# Fitting a Minibinder to an Archaeal Methionine Aminopeptidase

A phenylalanine, set on a helix among tyrosines and other nonpolar side chains, marked the site examined here. The target was an archaeal methionine aminopeptidase, an enzyme that removes the initial methionine from new proteins.

Target sequence: MNEIAVSDEDLKGYLAARSFTRAIGEEIVNNIKVGMTEKEVGDVASLVFNKNGVKQHWHMPIIGVGEGSTKLRSMYALVSSYFSGHKRILQERDIILIDIAPIYNGYPADYTISHVIGSNPDLEALAAYAHDVSIKIAEYIKEGMTVADVFHRAQELIGKNPDYTLAYPPFVSMGHRLCRIPPLWQKFPEAGLNYLLFRTNGSFITSGNNTLMNGLWVIEPYLIYKGRAAKFEQLVLIGKETMIL

Starting minibinder, 65 residues: NEDLKELKKYIEELISKDEELTKEQFEEFARLFDKYKKTRDDSDDKNLFQALTQFHQVAFFEFYL

Folding the sequences together gives this model.
């Protein structure tokens, strides 16, 4: 599998998948309401996916309501939208993170919405800062840089505003490569998790990853403010000209 | 499916504690998941099955890597 090469045909596929996924995300947000649990939001997401013909996911939807917004890296995150063990209730003036990764015509999209219900200036500022930092990091990346170079620059950027911190542990809170599930893997029910099996091939944005950062990457600094979190996922094709998709 | 109901009940218990999964808890989950896998059919929720499979894989790597 060549994680670096993205053909013109592949680029069209990723753009279509990203556009499709943004529309899905908007539909989910438009159908959630104050009073819902994380499970009930997951139920809404499932209905929206089914309505739009989604058959496969790069990773299963991850929902984080209020305090749960800081827990997207917990072991239970992949199943939380199917179970009601966490009784977190979506509240007015609180934040919800909806991290979705449907596969559309064989192309994954990985997309997170950090959505504030009603008005909360502090949480709106957190979401805006996470969005701004994700763009600034994506715009910084140039052909020839290593993944470690980008990690260190991202830490410098985030560190300029002490109100916001990168979620612990930082080496899994910056981003990762995005690639298609190879055809031979798609027939196995665990195919989405096989992305995790490739992480040692430089799949994550970490300080120890000295590989060249060419190809397709998700930039998603996961930022914490006073028991709440936000992140946005920028999809970046890195080459002679870096393209934000 | 009674094996799926038993598995779901156990997962709800684990999630409600909101604590780190122990190796013993993972092994009980794995036992219940294996039972469910032997009795599931094509009518089962494929997205739930993928979520359970991904959870199993992540936990396995945490305990055995």

That phenylalanine, target F83, met the binder's first and third helices, and the third also reached target M60, M75 and L197. Each variant was made from the incumbent, the best design so far, and compared with it. All structures and outcomes came from computation, with nothing measured in the laboratory.

## 1. L21Y+Q50H

Binder loop residue L21 rested on target M75, while Q50 in helix 3 touched target M60 and hydrogen-bonded to the H57 backbone. The calculation had no real preference, so the starting design stayed. Y21 added target Y76, and H50 traded the hydrogen bond for contact with P189. Gains and losses may have balanced.

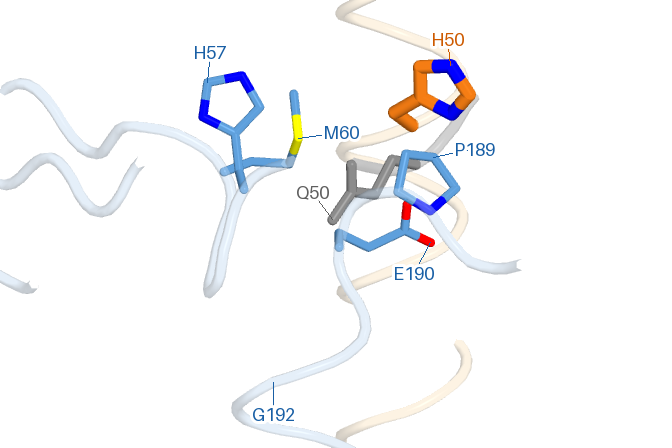
Q50H near target H57, M60 and P189, with the old side chain gray, the new one orange and target residues blue. In every panel, a dashed line is a polar contact in that particular model; the text counts only contacts that most of the models share.

## 2. S16Y+Q57V

Neither S16 in binder helix 1 nor Q57 in helix 3 touched the target consistently. The pair was strongly disfavored by the calculation. No reliable placement emerged, and the original contacts did not explain why. Valine's poor fit in helices may have contributed.

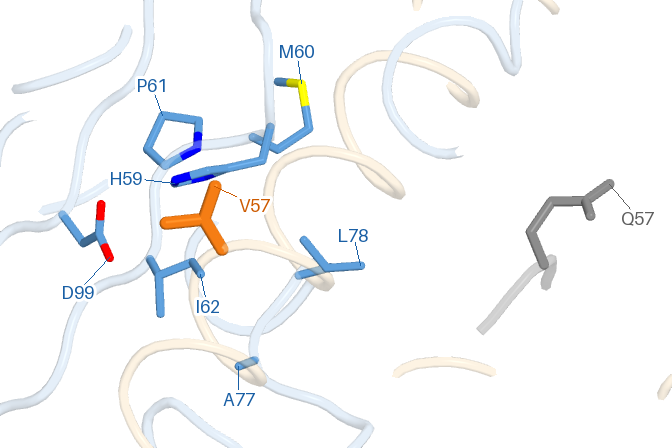
Q57V laid onto the incumbent's pose, with target H59, M60 and L78.

## 3. F49V+F55W

In binder helix 3, F49 lay against target P189, and F55 against M75, Y76 and V79. The calculation heavily disfavored this variant, leaving its position uncertain. Valine may have been too short or tryptophan too bulky, but the two effects could not be separated.

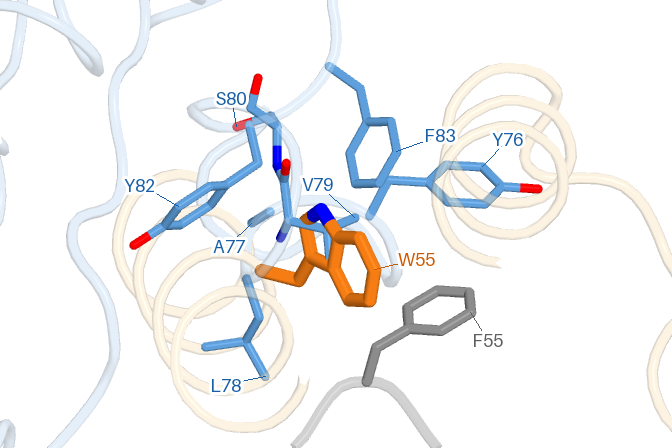
F55W laid onto the incumbent's pose, with target Y76, L78 and V79.

## 4. L14R

L14 in binder helix 1 leaned on target Y76. Arginine here was sharply disfavored. The complex had no dependable arrangement, probably because a long, charged side chain substituted poorly for compact nonpolar packing.

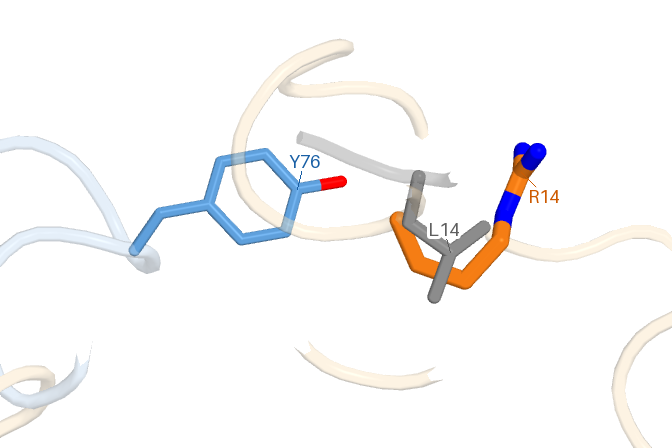
L14R laid onto the incumbent's pose, beside target Y76.

## 5. D18L

Binder loop residue D18 formed a salt bridge with target R88. Leucine was neither favored nor disfavored, and was not kept. In a shifted pose, L18 packed against target Y76 and made a backbone hydrogen bond to it, while binder E19 paired with target K71. These contacts may have offset the lost bridge.

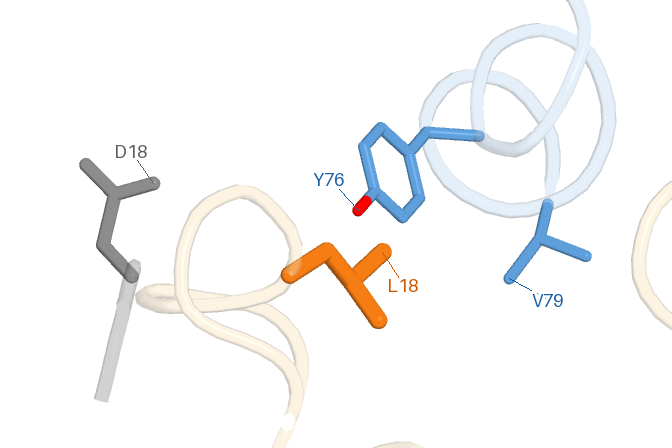
D18L with target Y76 and V79, the old binder laid onto the new pose.

## 6. E12F+F49Q

E12 in binder helix 1 touched target F83 and hydrogen-bonded to the S84 backbone; binder F49 met target P189. The calculation disfavored the changes by a wide margin and could not place the binder with confidence. Losing either the hydrogen bond or the ring against proline could have been responsible.

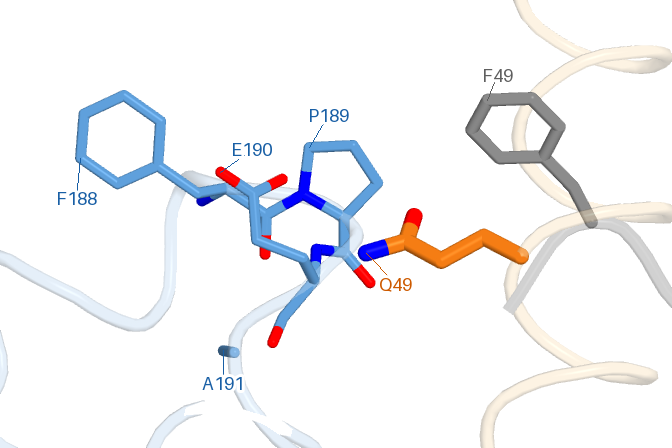
F49Q laid onto the incumbent's pose, with target F188, P189 and E190.

## 7. K8I+Q54L

K8 in binder helix 1 lay along target F83, and Q54 in helix 3 hydrogen-bonded to the backbone of target M60. This variant was disfavored. Its contacts were uncertain, but a leucine side chain cannot form that bond, which offered one possible explanation.

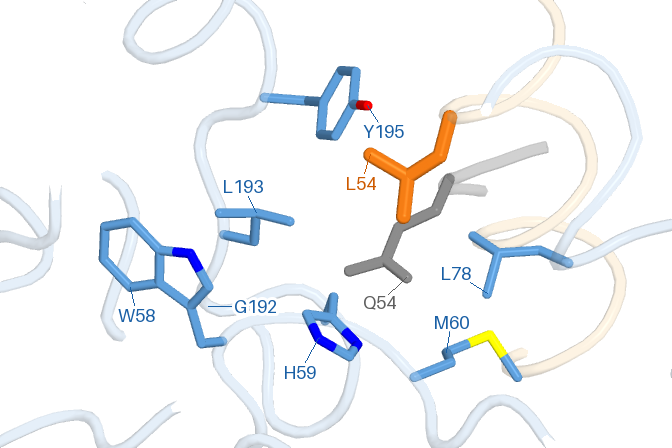
Q54L among target H59, M60 and L78.

## 8. Q57M+E62Y

In binder helix 3, Q57 lacked a steady partner, while E62 touched target M75. The calculation strongly favored the pair, and this variant became the incumbent.

M57 packed against target N194, and Y62 spanned M75 and F171. The pose shifted: binder N47 gained a hydrogen bond to target S46, while binder D18 lost its salt bridge and Q50 its hydrogen bond. An aromatic ring plausibly suited the nonpolar M75 and F171 better than a carboxylate, and flexible methionine could extend the packing. Neither change was tested alone in the starting design, so the credit remained shared.

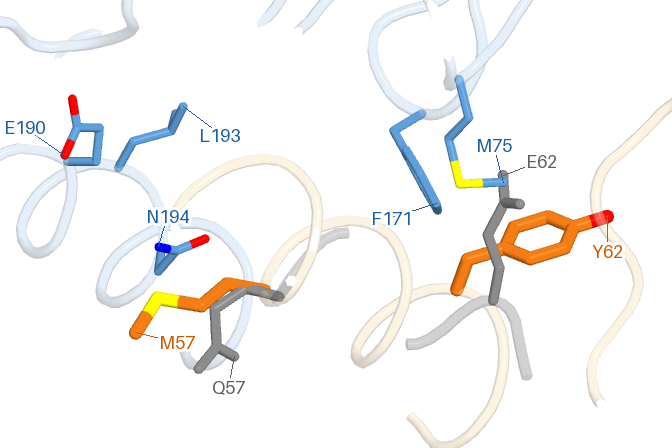
Q57M+E62Y with target M75, F171 and N194.

## 9. M57S

The binder's new M57 rested against target N194. Shortening it to serine was heavily disfavored, and no trustworthy pose remained. Serine probably lacked the reach to pack there, and it supports a helix less well than methionine or the original glutamine.

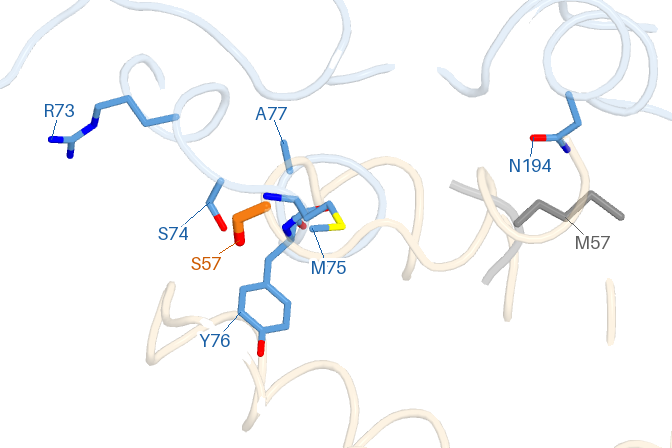
M57S laid onto the incumbent's pose, with target M75, Y76 and N194.

## 10. N47I+A59I

In binder helix 3, N47 hydrogen-bonded to target S46 and touched Y82, whereas A59 only grazed target M75. The calculation came down firmly against this variant. Its placement was unresolved; a lost hydrogen bond or crowding at position 59 might have been the cause.

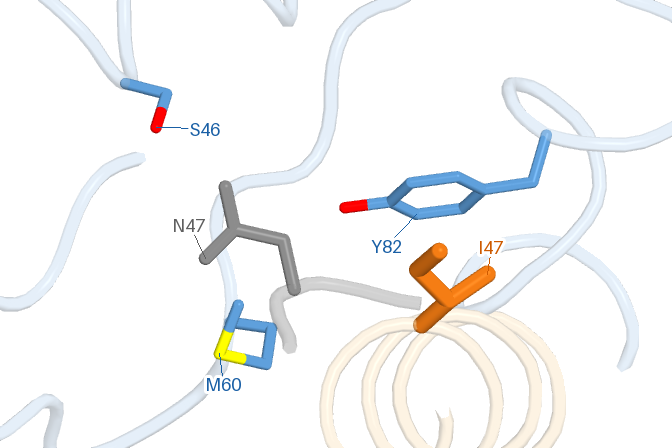
N47I laid onto the incumbent's pose, with target S46, M60 and Y82.

## 11. K8I+A59G

Binder K8 contacted target F83, and binder A59 sat at the fringe of target M75. Together the changes were strongly disfavored, yielding no convincing complex. Glycine may have loosened helix 3, although K8I, now present in two disfavored pairs, was also suspect.

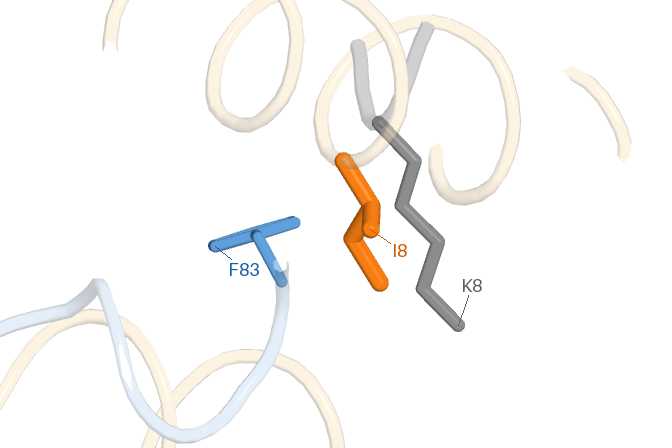
K8I laid onto the incumbent's pose, beside target F83.

## 12. D45N+F55Y

Binder loop residue D45 brushed target Y82, while binder F55 nestled among target M75, Y76 and V79. The incumbent was favored by a large margin. N45 had no lasting contact, Y55 lost M75, and the bond from binder N47 to target S46 disappeared. The added hydroxyl may have fitted this nonpolar patch poorly, though its effect was not isolated.

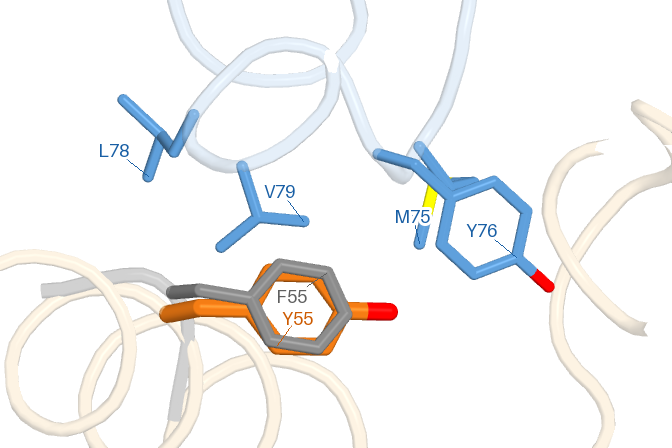
F55Y among target M75, Y76, L78 and V79.

## 13. I11M

I11 in binder helix 1 packed against target F83. Methionine was favored by the calculation and joined Q57M+E62Y in the incumbent. M11 kept F83 and also reached target Y76, suggesting that its longer, unbranched side chain could bridge the two rings.

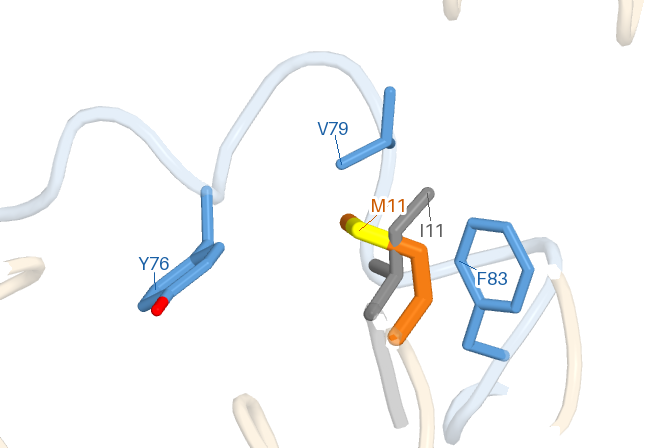
I11M with target Y76, V79 and F83.

## 14. M57S+Y62H

Binder M57 now touched target F198 as well as N194, and binder Y62 covered target M75 and F171. The calculation sharply disfavored replacing them and gave no reliable pose. Both substitutes were smaller and more polar, so packing probably suffered.

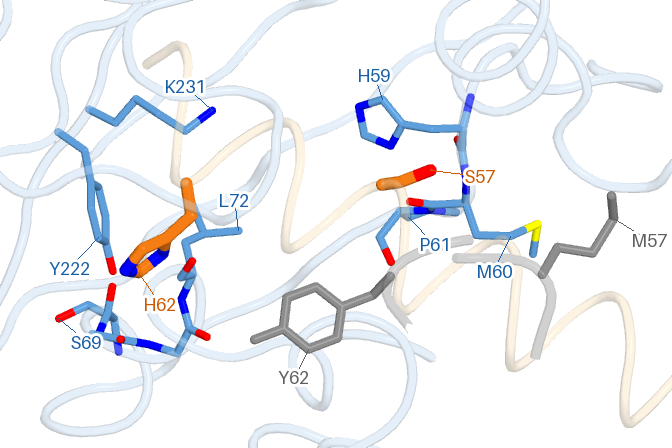
M57S+Y62H laid onto the incumbent's pose, with target M60, K71 and L72.

## 15. M57S

This variant changed only binder M57, which lay against target N194 and F198. It was strongly disfavored, with its position again in doubt. Serine alone therefore sufficed for a large penalty, and the preceding variant said little about histidine at position 62.

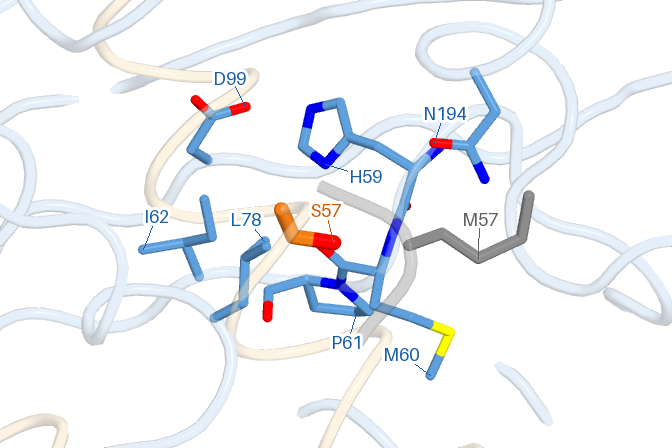
M57S laid onto the incumbent's pose, with target M60, L78 and N194.

## 16. Q50F+Y62V

In binder helix 3, Q50 touched target M60, and Y62 met target M75 and F171. The calculation heavily disfavored the combination. V62 kept both partners, but F50 left M60 and merely skimmed E190 and N194. Binder Q54 switched its hydrogen bond from target M60 to N194, and binder N47 lost its bond to target S46. Either this rearrangement or valine's smaller surface could have accounted for the result.

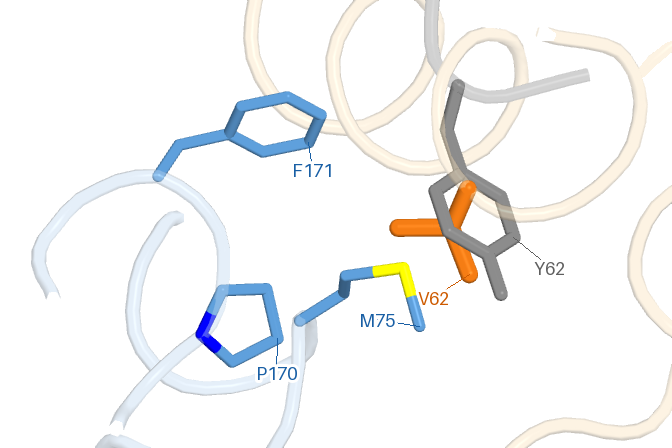
Y62V with target M75, P170 and F171.

## The resulting design

The best design carried I11M+Q57M+E62Y and was strongly favored over the start, with a confidently predicted interface.

Final sequence: NEDLKELKKYMEELISKDEELTKEQFEEFARLFDKYKKTRDDSDDKNLFQALTQFHMVAFFYFYL

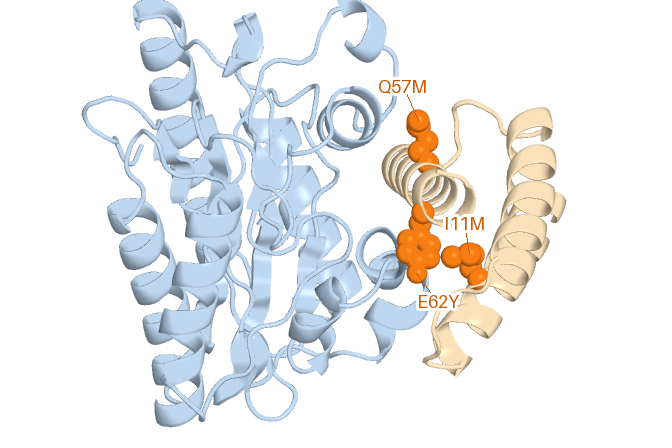
The whole final complex, with the target pale blue, the binder pale orange and the side chains of I11M+Q57M+E62Y as orange spheres.

## What the target wants from a binder

The predictions favored broad nonpolar packing from two helices. In binder helix 1, M11, L14 and I15 covered the patch formed by target Y76 and F83, with methionine preferred to isoleucine at position 11. In helix 3, L48 and L52 met target F83, and F55 fitted among M75, Y76 and V79. Farther along, a long, flexible M57 and an aromatic Y62 joined V58 and F61 across the surface around target F171 and F198.

The favored models also kept amide side chains at binder positions 47 and 54, hydrogen-bonded to target S46 and the M60 backbone. The salt bridge to target R88 appeared dispensable.

The clearest changes to avoid were arginine at binder position 14 and serine at 57, each disfavored alone. Paired changes argued more tentatively against enlarging F55, removing the F49 ring, replacing K8 or A59, or making N47 and Q54 nonpolar.